The target was the halobacterial output domain-containing protein of Natrarchaeobaculum sulfurireducens. Its site comprised a strand, a helix and adjoining loops, and the binder was a nanobody (VHH). All structures and binding outcomes here were predicted by computation, and none came from an assay.

Target sequence: MTDETTHPESEPFWLPAGETSQPVTETLHVQFDSETDDLVVTIVEAVATVTDQETLEMEPLFDTIDGSALNELVQSAQDRNQPVEVSFSYQECRITASSSGAVLVEPPDD

Starting nanobody: DVQLVESGGGLVQPGGSLRLSCAASESIISLINVAWYRQGPGEQRELVAVISTRNMPIYADSVKGRFTISRDNAKNMVYLLMSNLRPEDTAVYYCNRNRNSPWGQGTQVTVSS

Predicted structure:
Amino acid sequence: MTDETTHPESEPFWLPAGETSQPVTETLHVQFDSETDDLVVTIVEAVATVTDQETLEMEPLFDTIDGSALNELVQSAQDRNQPVEVSFSYQECRITASSSGAVLVEPPDD
Amino acid sequence: DVQLVESGGGLVQPGGSLRLSCAASESIISLINVAWYRQGPGEQRELVAVISTRNMPIYADSVKGRFTISRDNAKNMVYLLMSNLRPEDTAVYYCNRNRNSPWGQGTQVTVSS
Repeated sequence: MTDETTHPESEPFWLPAGETSQPVTETLHVQFDSETDDLVVTIVEAVATVTDQETLEMEPLFDTIDGSALNELVQSAQDRNQPVEVSFSYQECRITASSSGAVLVEPPDD
Repeated sequence: DVQLVESGGGLVQPGGSLRLSCAASESIISLINVAWYRQGPGEQRELVAVISTRNMPIYADSVKGRFTISRDNAKNMVYLLMSNLRPEDTAVYYCNRNRNSPWGQGTQVTVSS
């Protein structure tokens, strides 16, 4: 028996949670200044802030990507005026680090 | 307990500037992330900018390059400097520590065409 009527059976008594507006669905921008900022710290803190987590509760970025290598690549590209972008997934966000000094954080899409 | 109170809204012409203020009832601004949100007519509340406890600013794509968020720990304040305002920036603006904390009354920003 397919119960076609049961989709909303855990019915929203107080409030349909369906309007849980996730305020973080838009791509977010962080500026990174290689002279004053650490790229790894920038990425980790941006993701922690966006996802409302404590950095100590998050897996280290190194488990996803070599942060030292990422930083060296970006800095080398900046020194050469070469546009380079590196993208990867971290904490269910899509991260793009750019030699232009931008870090983009795309939260997960539902 | 801690309340964040928005102020500084008003009527401004397109291309104009306005600075919003977020004041805390207690000296806790240095201890929390502070975000600005806005809600336009008939729209859902959306994130505009966040400043982390380490003063890292984060911006939504729609306001990057036009808005600046900053923190003044000595005054226990967070600011949102809005430049090059457009009619689509018309909204009630709210500051909050996260979306799960109680909302203040907000401050109305109106950009008249």

Numbering runs sequentially along each chain, without an antibody scheme. Substitutions were made in the template, the best binder up to that point.

## Variant 1

Ser101Ala altered a CDR3 residue with no stable target contact. With this substitution, predicted binding held about steady, and the template was kept. Alanine made no stable contact either. Binder Ser52 stopped packing on target Glu45, at no evident cost.

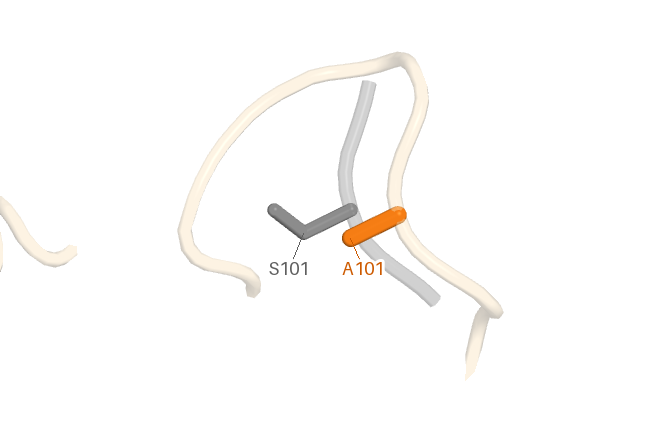
Ser101Ala, with no target residue near enough to draw; close-ups show old side chains in gray, new ones in orange and target residues in blue. Only one of the repeated predictions is pictured each time, with dashes for its possible hydrogen bonds; the text counts only contacts that most of the models share.

## Variant 2

Ile29Leu/Met56Phe changed a CDR1 residue without stable contacts and a CDR2 methionine resting on target Val30, Thr42, Glu45 and Ala46. After these substitutions, the binder showed a large loss in predicted affinity and could not be placed reliably. A rigid ring may have fitted poorly between strand and helix, although neither change was tested alone.

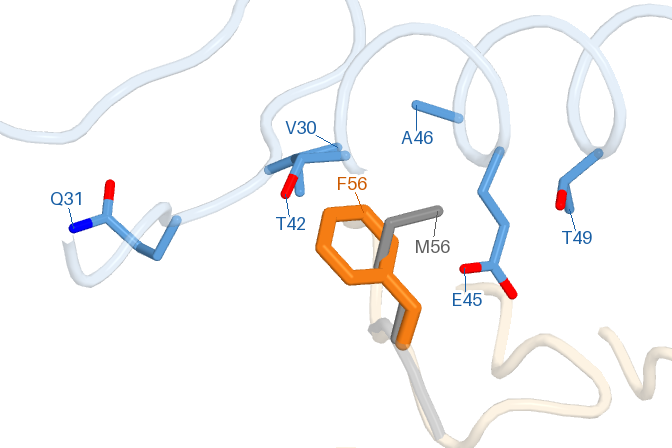
Met56Phe overlaid on the template's pose, with target Val30, Thr42, Glu45 and Ala46.

## Variant 3

Ser52Ala removed a CDR2 hydroxyl that hydrogen-bonded to target Glu45. Set against the template, the variant was predicted to be far inferior. No dependable binding mode emerged, suggesting that this bond to the helix carboxylate helped anchor the loop.

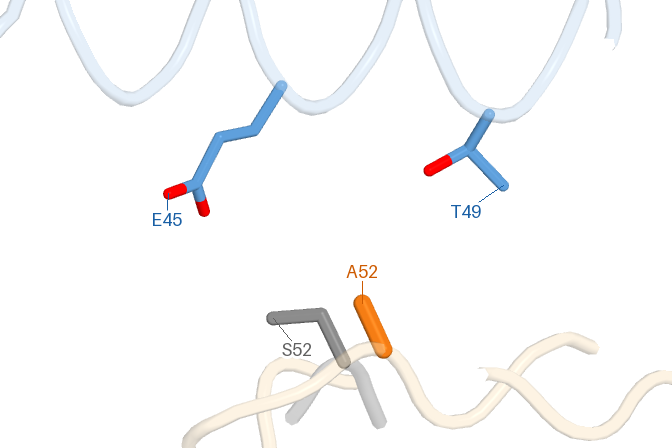
Ser52Ala beside target Glu45 and Thr49.

## Variant 4

Val50Tyr/Met56Arg/Ile58Gly replaced the methionine and two other nonpolar CDR2 residues. Val50 had contacted target Thr49, and Ile58 had covered target Leu28, Val30, Ala46 and Thr49. With these substitutions in place, predicted binding fell.

The binder shifted, and its Tyr50 took over the isoleucine's partners while Gly58 only grazed the strand. Binder Arg56 and Arg99 formed salt bridges with target Asp37 and Asp52, respectively, but binder Ser52 and Arg54 lost their packing on target Glu45. The new contacts apparently compensated only in part.

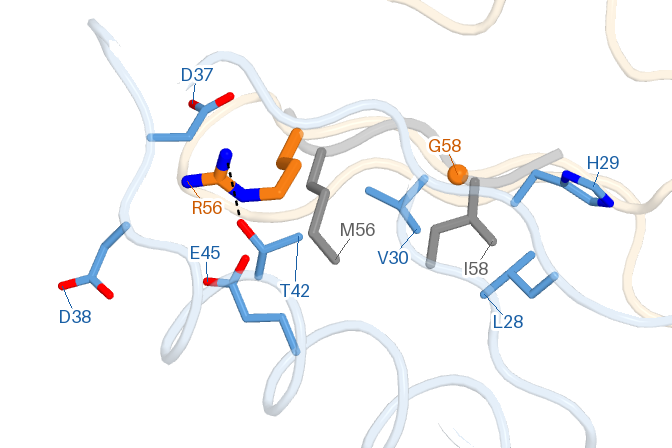
Met56Arg/Ile58Gly with target Leu28, Val30, Asp37 and Glu45.

## Variant 5

Met56Ala/Arg99Asn shortened the methionine bridging strand and helix and replaced a CDR3 arginine that brushed target Gln22. The result was likely a far poorer binder, with no reliable pose. Lost packing at position 56 was a plausible cause, but was not isolated.

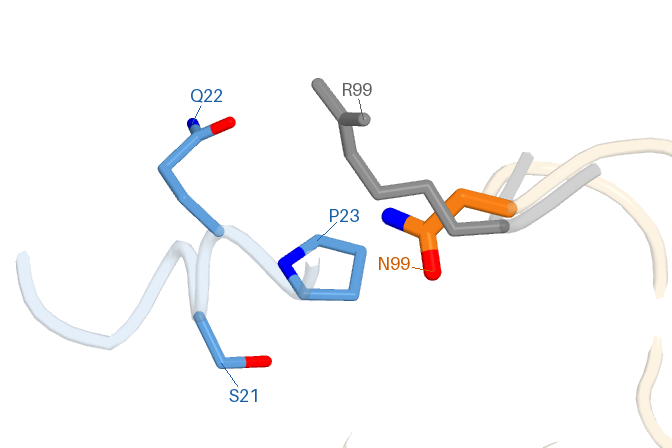
Arg99Asn overlaid on the template's pose, with target Ser21, Gln22 and Pro23.

## Variant 6

In Asn33Ser/Pro57Ala/Tyr59Asn, the original asparagine lay loosely against target Thr49, and the proline against target His29 and Val30. The tyrosine shared a backbone hydrogen bond with that histidine. With these substitutions, predicted binding weakened sharply. All those contacts persisted, and only the packing of binder Ser52 on target Glu45 disappeared, as in variant 1. The contacts therefore did not explain the loss.

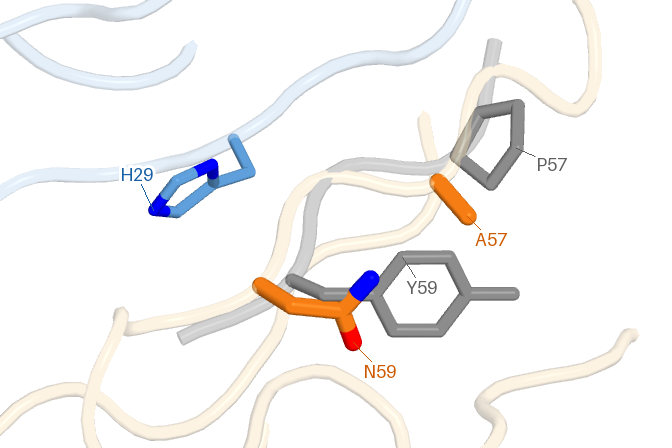
Pro57Ala/Tyr59Asn near target His29.

## Variant 7

Ser52Phe/Tyr59Asp/Arg99Thr replaced residues that, respectively, hydrogen-bonded to target Glu45, paired with the His29 backbone and brushed Gln22. Afterward, computed affinity was far below the template's, and the pose was uncertain. Losing the serine hydroxyl may have been enough, as in variant 3, although the other changes could have contributed.

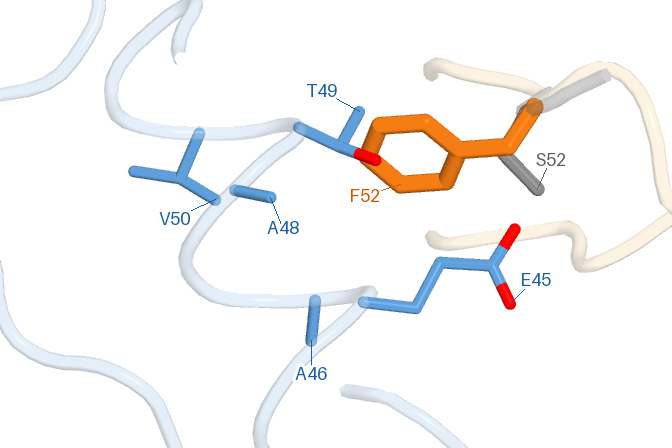
Ser52Phe overlaid on the template's pose, with target Glu45, Ala46 and Thr49.

## Variant 8

Asn33Asp/Ile58Leu altered the CDR1 residue near target Thr49 and the isoleucine spanning strand and helix. Compared with the template, modelled binding was far inferior, and no credible complex formed. The effects of added charge and altered branching could not be separated here.

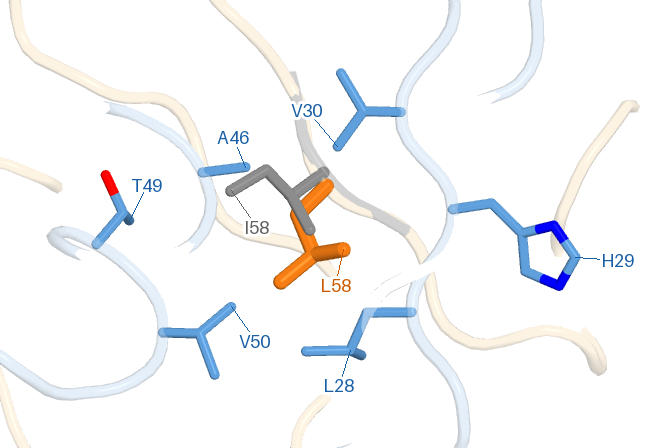
Ile58Leu overlaid on the template's pose, with target Leu28, Val30, Ala46 and Thr49.

## Variant 9

Ile58Lys introduced a charge where isoleucine had packed against target Leu28, Val30, Ala46 and Thr49. With lysine in place, predicted binding fell steeply and the pose became unreliable. This largely nonpolar patch probably could not compensate for burying an ammonium group.

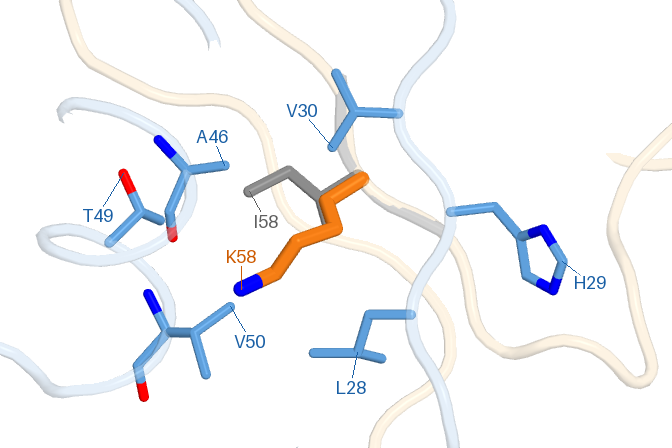
Ile58Lys overlaid on the template's pose, with target Leu28, Val30, Ala46 and Thr49.

## Variant 10

Asn33Asp alone changed the residue that lightly touched target Thr49. It gave what was likely a much poorer binder, without a settled pose. So faint a contact did not explain this, though the acidic target may have repelled the new carboxylate. This substitution could account for variant 8, leaving the effect of Ile58Leu unresolved.

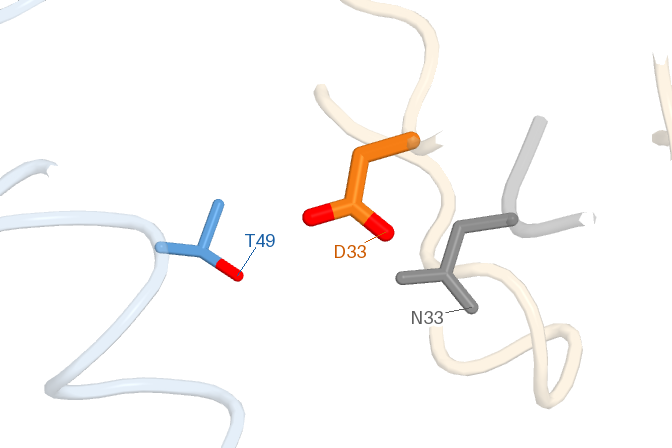
Asn33Asp beside target Thr49.

## Variant 11

Met56Leu exchanged the flexible side chain on target Val30, Thr42, Glu45 and Ala46 for a branched one. With this substitution, predicted binding improved, and the variant became the template.

In a shifted pose, leucine packed on target Val30 and Glu45, while binder Asp61 gained packing on target Thr27. Leucine's reach was shorter, so the benefit may have come from a better fit or from having less flexibility to lose on binding.

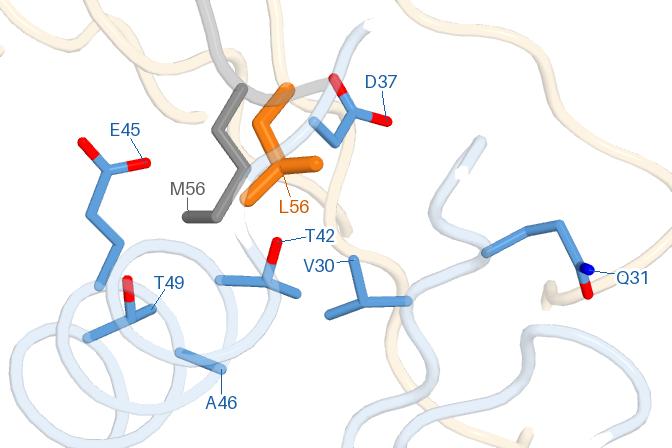
Met56Leu with target Val30, Thr42, Glu45 and Ala46.

## Variant 12

Ile58Arg/Tyr59Thr changed the isoleucine on the nonpolar patch and the tyrosine paired with the backbone of target His29. After these substitutions, the binder showed a large loss in expected affinity and had no trustworthy pose. Charge at position 58 was the suspected cause, as with lysine, but threonine's share was unknown.

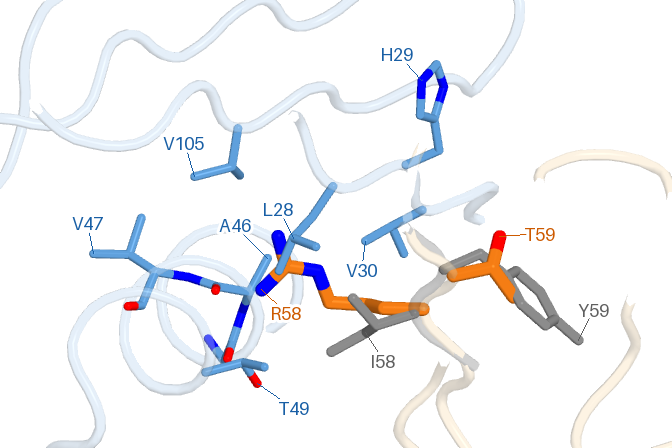
Ile58Arg/Tyr59Thr overlaid on the template's pose, with target Leu28, His29, Val30 and Thr49.

## Variant 13

Ile58Thr retained the beta branching of the residue covering target Leu28, Val30, Ala46 and Thr49, but made it smaller and polar. Against the template, predicted binding was far inferior, and placement was uncertain. The patch evidently needed nonpolar bulk, which branching alone could not supply.

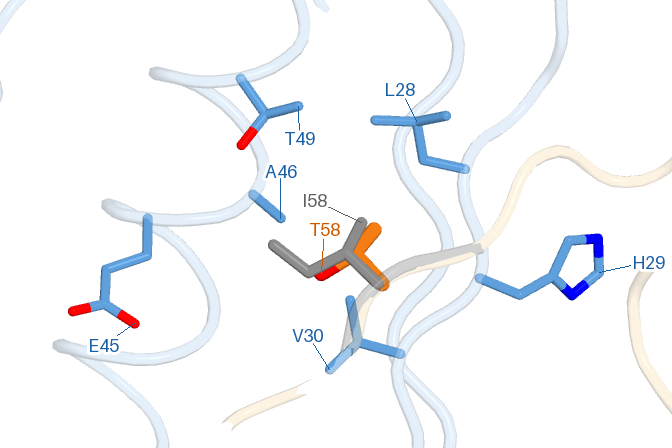
Ile58Thr overlaid on the template's pose, with target Leu28, Val30, Ala46 and Thr49.

## Variant 14

Arg97Met/Asn100Pro replaced two CDR3 residues that lacked stable target contacts. With both in place, predicted binding rose, and both were carried forward.

The pose moved, bringing Met97 lightly against target Pro16 and Ala17, and Pro100 against target Gly18. Binder Asn98 gained a hydrogen bond to target Asp52. Together, the changes may have shaped CDR3 to meet the target's loops.

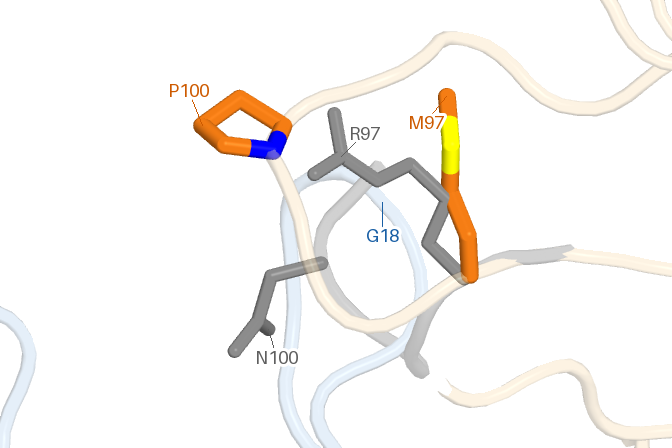
Arg97Met/Asn100Pro near target Gly18, with the previous binder overlaid on the new pose.

## Variant 15

In Ile32Arg/Pro57Thr/Ser101Ala, the original CDR1 isoleucine had no stable contact. The proline skimmed target His29 and Val30, and the serine skimmed target Gly18 and Glu19. The combination was likely a better binder and became the template.

Thr57 formed a backbone hydrogen bond with target Gln31, whereas Arg32 and Ala101 made no lasting contact and binder Ile58 lost packing on target Val50. Replacing proline supplied a backbone NH and may have extended the strand pairing. However, Pro57Ala had produced no such bond in variant 6, and the gain could not be assigned to one substitution.

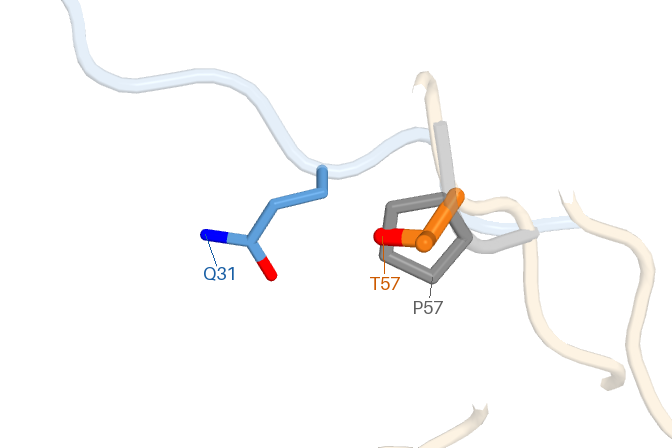
Pro57Thr beside target Gln31.

## Variant 16

Arg54Gln/Tyr59Trp/Asn98Tyr replaced an arginine salt-bridged to target Glu45, the tyrosine paired with target His29, and an asparagine contacting target Phe13 and Asp52. With these substitutions, predicted binding weakened greatly.

In the altered pose, Gln54 retained only packing. Trp59 kept the backbone bond and packed along target His29 to Gln31, while Tyr98 lay on target Thr49, Val50 and Asp52 and bonded to the backbone of the first two. The salt bridge, the hydrogen bond to target Asp52 and the bond between binder Thr57 and target Gln31 were lost, which probably outweighed the added packing.

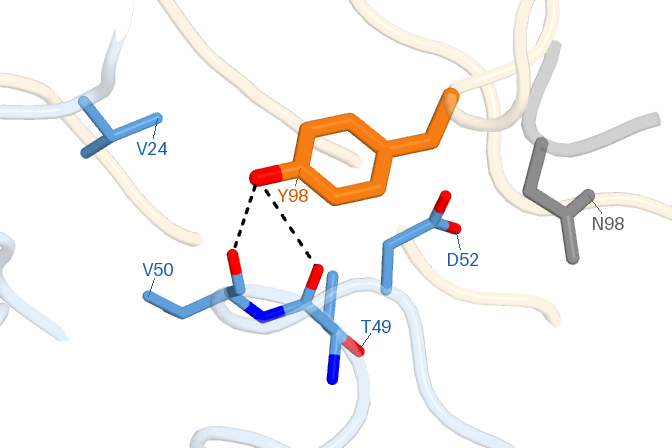
Asn98Tyr with target Thr49, Val50 and Asp52, the previous binder overlaid on the new pose.

## Variant 17

Leu56Asn/Thr57Tyr changed the leucine on target Val30, Glu45 and Ala46 and the threonine paired with target Gln31. Afterward, the binder showed a large loss in modelled affinity and could not be positioned with confidence. A polar amide probably suited the leucine's site poorly, though the tyrosine may also have interfered.

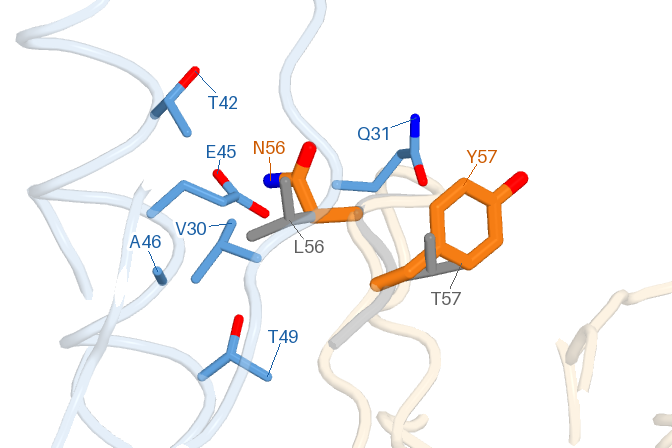
Leu56Asn/Thr57Tyr overlaid on the template's pose, with target Val30, Gln31, Glu45 and Ala46.

## Variant 18

Ala35Phe/Val50Leu/Asn98Tyr enlarged three residues that packed on target Phe13. The valine also touched target Thr49, and the asparagine bonded to target Asp52. Set against the template, the variant was predicted to be far inferior.

The binder shifted, and none of the three still packed on target Phe13. Phe35 had no stable contact, Leu50 kept target Thr49, and Tyr98 bonded to that residue's backbone and packed on target Asp52. Binder Ser62 also lost its hydrogen bonds to target Glu26. The larger side chains may have crowded out the target's ring.

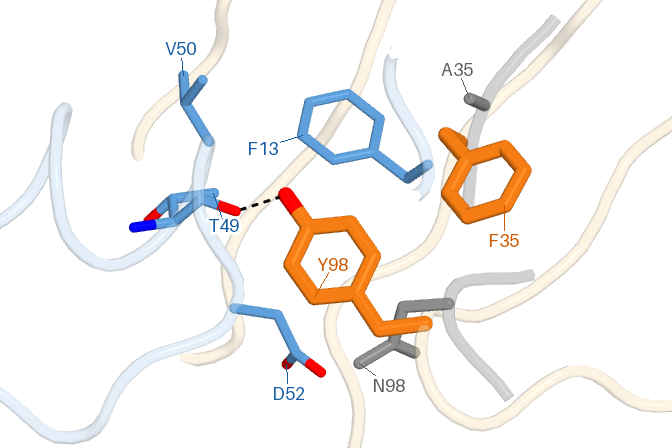
Ala35Phe/Asn98Tyr with target Phe13, Thr49, Val50 and Asp52.

## Final design and site preferences

Variant 15 was the best design, carrying Ile32Arg/Met56Leu/Pro57Thr/Arg97Met/Asn100Pro/Ser101Ala. It was predicted to bind far better than the starting nanobody, with a confidently modelled interface.

Final sequence: DVQLVESGGGLVQPGGSLRLSCAASESIISLRNVAWYRQGPGEQRELVAVISTRNLTIYADSVKGRFTISRDNAKNMVYLLMSNLRPEDTAVYYCNMNRPAPWGQGTQVTVSS

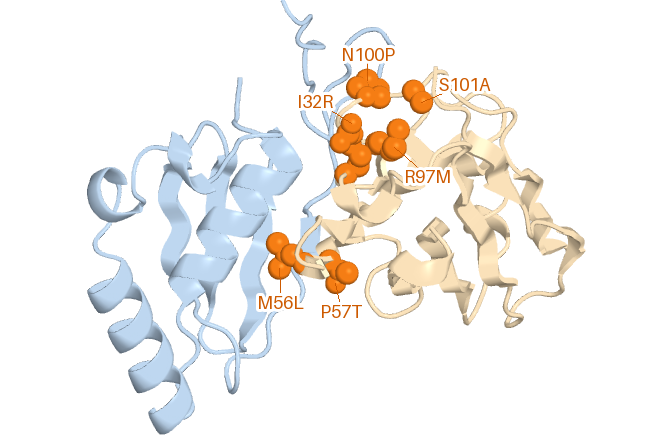
The final complex, with the target in pale blue, the binder in pale orange and side chains differing from the start as orange spheres.

The predictions favored aliphatic CDR2 side chains between the target's strand and helix: Ile58 over target Leu28, Val30, Ala46 and Thr49, with Leu56 alongside. Target Glu45 was best served by a hydroxyl at binder position 52 and, less certainly, a positive charge at 54. The backbones of binder Thr57, Tyr59 and Asp61 paired with target Gln31, His29 and Thr27. Compact residues at binder positions 33, 35, 50 and 98 accommodated target Phe13, with Asn98 also bonding to target Asp52.

The clearest changes to avoid were a charged or small polar residue at binder position 58, loss of the hydroxyl at 52 and aspartate at 33. On evidence from combined substitutions only, the predictions also disfavored aromatic, polar or very small residues at 56, replacement of Tyr59, and extra bulk around target Phe13.